# Shaping a nanobody against a cubilin CUB domain

The target is a CUB domain of human cubilin, a receptor involved in vitamin B12 uptake. The site spans several strands and the loops near the domain's N-terminus.

Target sequence: GNDNIVGTHGKVASPFWPENYPHNSNYQWTVNVNASHVVHGRILEMDIEEIQNCYYDKLRIYDGPSIHARLIGAYCGTQTESFSSTGNSLTFHFYSDSSISGKGFLLEWFAV

Starting nanobody: QVQLQESGGGSVQAGGSLKLSCAASGRTDSIYDMGWFRQAPGQDREFVATIYWDGGTAYADSVKGRFTISRDNAKNTGYLQMNSLKPEDTAVYYCAATVWSGYYSAYYDLYWGQGTQVTVSS

Numbering is sequential along each chain, without an antibody scheme. All structures and binding changes here come from computation, not measurement.

Initially, binder residues including F37, T50, A96, T98 and L110 surround target F16, and binder R45 forms a salt bridge with target E19. CDR3 reaches along target G10 to A13. Each step changes the best design so far and is compared with it.

## The F16 loop and adjoining strands

Step 1 introduces T98E, S101D and S105A, which seem strongly unfavorable to predicted binding. Binder T98 originally rests against target F16, S105 grazes target I5, V6 and K11, and S101 has no stable partner. The variant has no reliable pose, so its contacts cannot explain the loss.

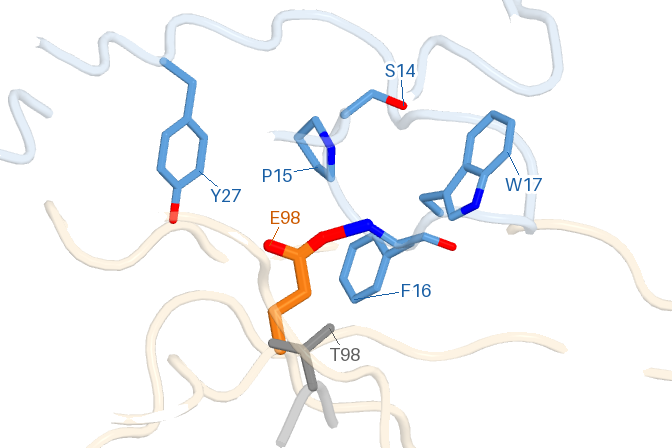
T98E near target P15, F16 and W17, with the old side chain gray, the new one orange and target residues blue. Only one of the repeated predictions is pictured each time, with dashes for its possible hydrogen bonds; only those that persist from model to model count as bonds in the text.

Step 2 combines Y32K, Y52N and A106P and is expected to lower affinity. Binder position 32 loses its hydrogen bond to target D3. N52 hydrogen-bonds to target Y27 but gives up the tyrosine's packing against target G1 and P15, while P106 trades target V12 for K11. Binder D54 also loses its bond to the target N2 backbone. A looser hold on the N-terminus may explain the result.

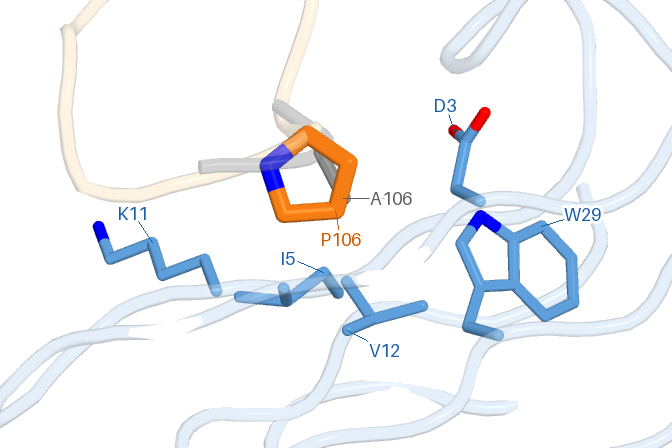
A106P beside target I5, K11 and V12.

In step 3, given Y32N, Y52S and L110Y, predicted binding drops sharply. Two tyrosines at the target's N-terminus shrink, and a larger ring replaces the leucine lying against target F16, P18 and E19. Lost packing or crowding could be responsible, but no dependable pose emerges.

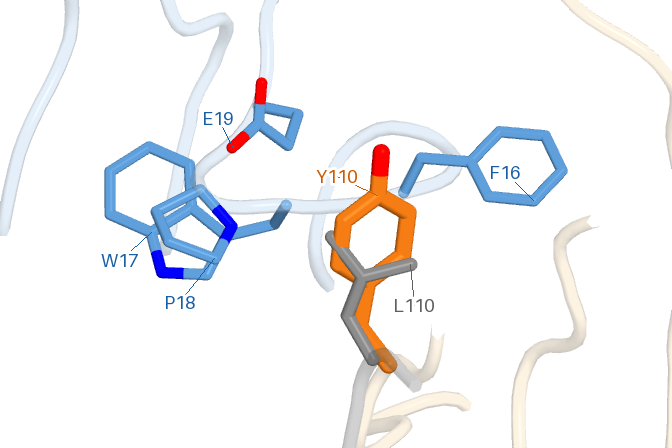
L110Y beside target F16, P18 and E19.

Step 4 makes only T98E and S105A, and the computed consequence is a large loss. Again the binder finds no convincing placement, so S101D is not needed for the loss seen in step 1.

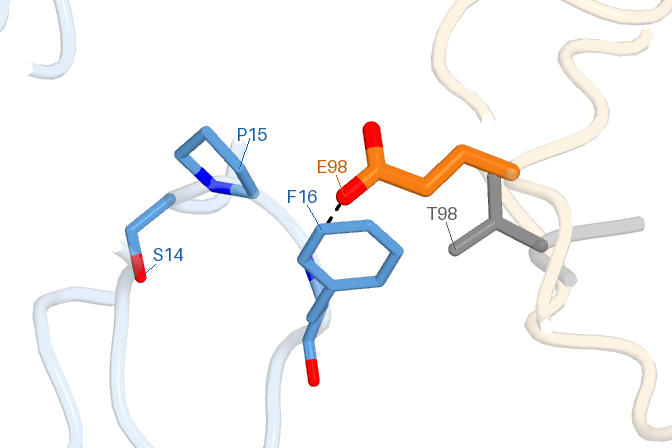
T98E near target S14, P15 and F16.

Step 5 examines T98E, S105A and A106G, and the result is a predicted gain. Binder E98 keeps the packing on target F16 and adds a hydrogen bond to its backbone. A105 forms a backbone-to-backbone bond with target K11 and rests on target W109. G106 only brushes target I5 and V12, where alanine packed.

Only A106G distinguishes this variant from step 4. Glycine lacks a side chain and permits unusual backbone angles, which plausibly lets CDR3 settle against the strand. All three changes are carried forward.

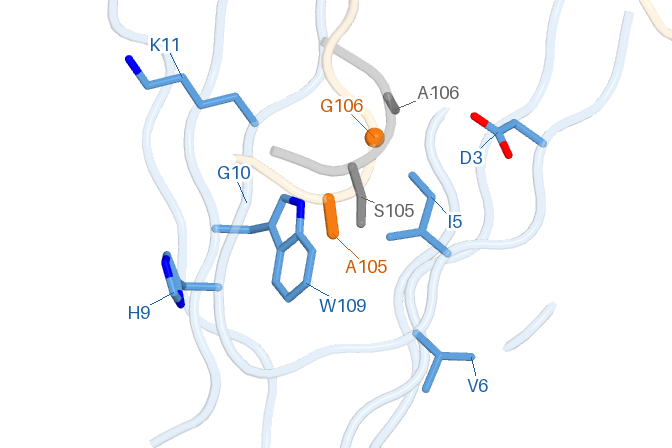
A106G and S105A near target I5, K11 and W109.

## The H23 loop and the K11 strand

In step 6, A58N, W100R and G102R seem favorable to predicted binding. Where alanine barely reached target H23, the N58 amide hydrogen-bonds to its backbone. Positions 100 and 102 have no lasting target contact before or after, and binder Y32 and F47 lose contacts with target D3 and H23, respectively. The new bond may help, although its effect is not isolated. All three changes are kept.

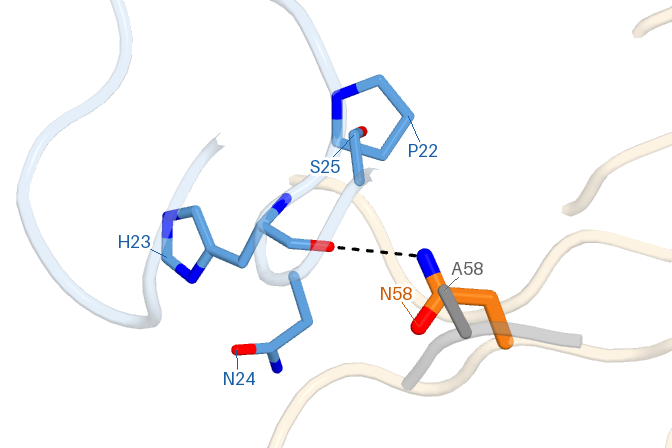
A58N beside target H23 and N24.

Step 7 brings Y103N, Y104W and Y107R, which are expected to lower affinity. Position 103 remains marginal, and W104 extends the packing on target G10 and K11 to H9. R107 keeps the tyrosine's backbone bond to target K11 and its packing on K11, A13 and W17, but loses target L106. Arginine may suit this partly hydrophobic patch less well, especially beside a lysine.

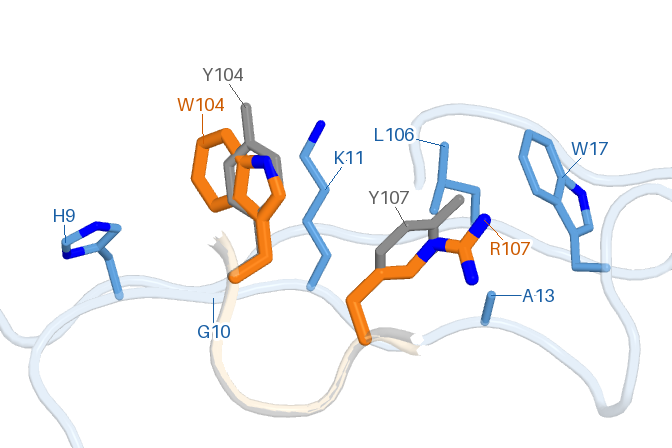
Y107R and Y104W near target G10, K11, W17 and L106.

## Packing around F16 and along CDR3

In step 8, with A96Y, Y104L and L110R, modelled binding falls steeply, and no trustworthy pose remains. Binder A96 and L110 both lay against target F16, so adding bulk and charge there may disrupt a close nonpolar fit. The ring against target G10 and K11 is also removed.

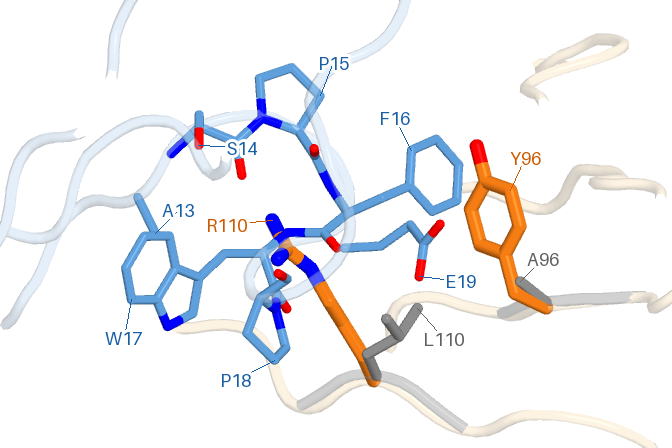
L110R and A96Y near target F16 and P18, with the variant laid onto the earlier design's pose.

Step 9 pairs A96L with Y104L, and the predicted consequence is a large loss. Binder L96 still touches target F16, and L104 still touches target G10 and K11. The contacts therefore do not explain the result: keeping the same neighbors need not mean fitting them equally well.

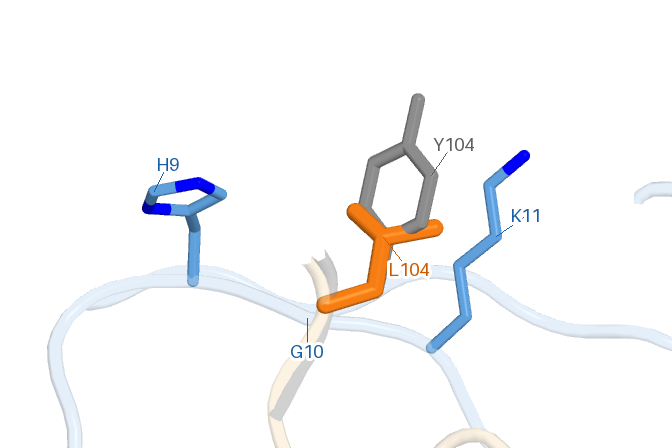
Y104L beside target H9, G10 and K11.

Step 10 tests D33F and N58T, giving a large predicted loss relative to the best design so far. Binder D33, by now hydrogen-bonded to target Y27, becomes a ring packed against target P15, F16 and Y27. The shorter T58 loses the bond to the target H23 backbone. Added hydrophobic contact apparently cannot replace these polar interactions.

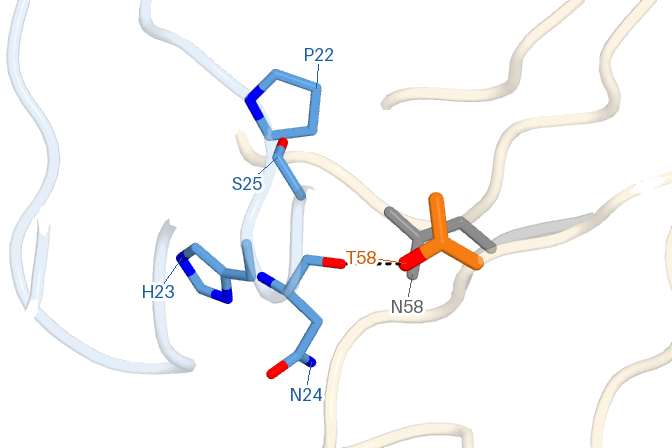
N58T beside target H23 and N24.

In step 11, Y59D, Y104G and L110F seem strongly unfavorable to computed binding. Binder Y59 only skimmed target N24, but glycine at 104 removes the side chain covering target G10 and K11, and phenylalanine at 110 adds bulk beside target F16. Without a credible pose, the cause stays uncertain.

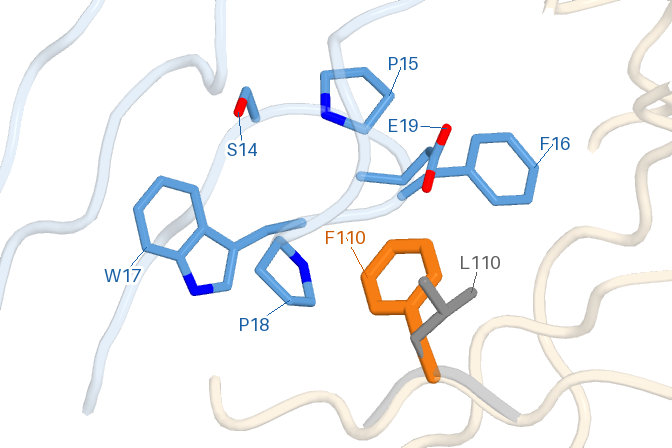
L110F near target F16 and P18, with the variant laid onto the earlier design's pose.

Step 12 makes G106V and L110I, which are expected to lower affinity greatly. Both new residues branch close to the backbone. Valine could obstruct the approach to target I5, K11 and V12, and isoleucine could alter the fit against target F16 and P18, though no reliable pose is available to check.

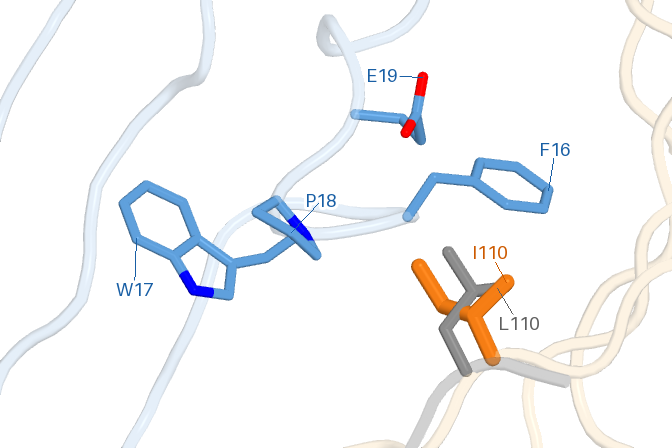
L110I beside target F16 and P18.

In step 13, given G35L, Y107M and L110V, predicted binding drops sharply. A side chain appears where binder G35 grazed target F16, the ring spanning target K11, A13, W17 and L106 disappears, and position 110 shortens. The complex has no settled arrangement, and any of these could contribute.

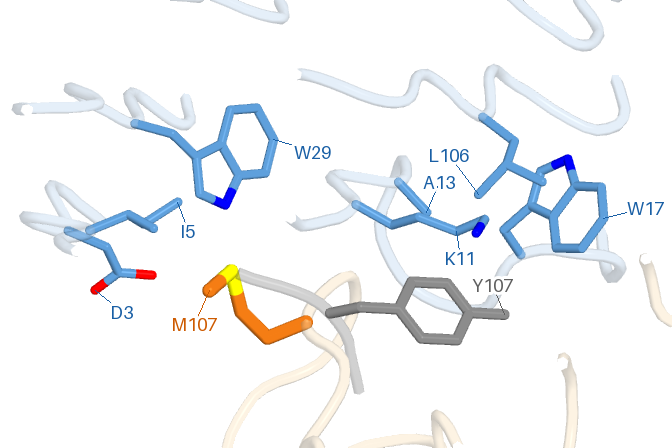
Y107M near target K11, A13, W17 and L106.

Step 14 combines Y32F, G106L and L110H, and the modelled consequence is a large loss, with no dependable pose. Binder Y32 had only slight contact with target N2 and D3. Likelier causes are the bulk at 106, facing target I5 and V12, and the polar ring replacing leucine beside target F16.

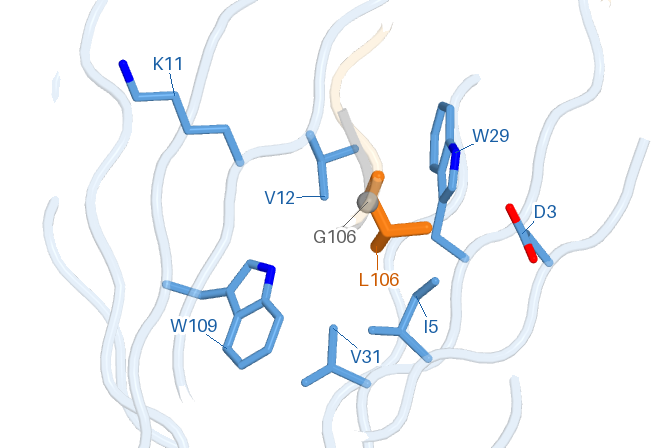
G106L near target I5, K11 and V12.

## Target backbone contacts and the N-terminus

Step 15 examines N58G, E98T and A105S, and the result is a predicted loss. Binder G58 and T98 lose the hydrogen bonds to the backbones of target H23 and F16, which probably accounts for the decline. S105 bonds to the target V6 backbone while keeping the K11 bond and W109 packing, so those two contacts do not require alanine.

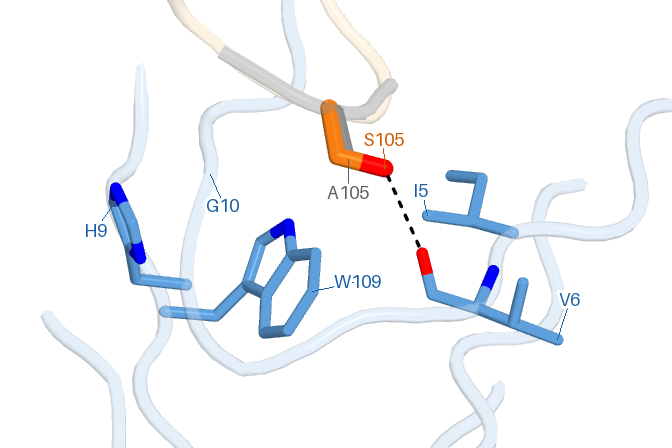
A105S near target V6, G10 and W109.

In step 16, W53S and Y108M seem favorable to predicted binding. Binder W53 scarcely touched target N2, and serine has no stable contact. M108 gives up the tyrosine's hydrogen bond to target D3, but binder R100 now forms a salt bridge with D3 and Y32 packs against it. Binder A105 also gains a backbone hydrogen bond to target W109. Removing the rings may make room for this rearrangement, and both changes are kept.

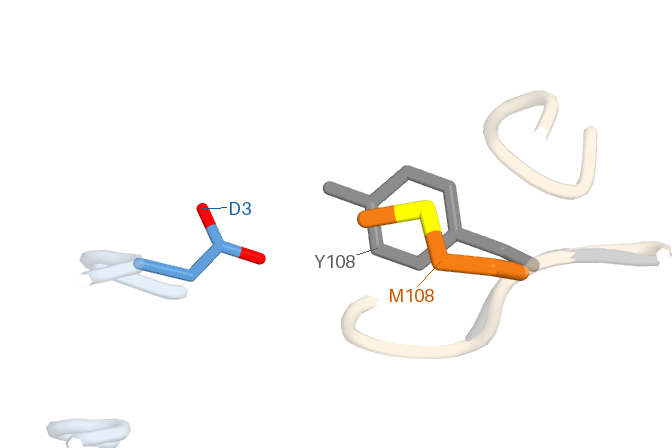
Y108M beside target D3.

## The whole interface

The best design overall carries W53S, A58N, T98E, W100R, G102R, S105A, A106G and Y108M. It is predicted to bind far better than the start, and its interface is modelled with confidence.

Final nanobody: QVQLQESGGGSVQAGGSLKLSCAASGRTDSIYDMGWFRQAPGQDREFVATIYSDGGTNYADSVKGRFTISRDNAKNTGYLQMNSLKPEDTAVYYCAAEVRSRYYAGYMDLYWGQGTQVTVSS

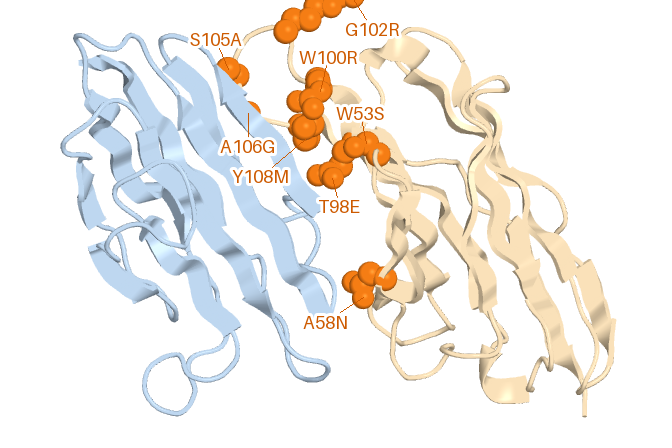
The final complex, with the target pale blue, the binder pale orange and side chains that differ from the start shown as orange spheres.

## What this target asks of a binder

Around target F16, the predictions favor a close fit from binder F37, T50, a small A96 and L110, with E98 reaching the backbone. Along the K11 strand, they favor tyrosines at binder 104 and 107, backbone pairing through 105 and 107, and glycine at 106, which accommodates the E98 and A105 combination.

Polar partners complete the predicted interface: binder D33 for target Y27, N58 for the target H23 backbone, D61 for target N24 and S98, and arginines at 45 and 100 for target E19 and D3. Binder Y32 and Y52 cover the target's N-terminus.

The predictions discourage bulk at binder 96 or 106, replacing L110, Y104 or Y107, and giving up the hydrogen bonds from 33, 58 and 98. Because these changes come in groups, each warning applies more firmly to the combinations tried than to any single position.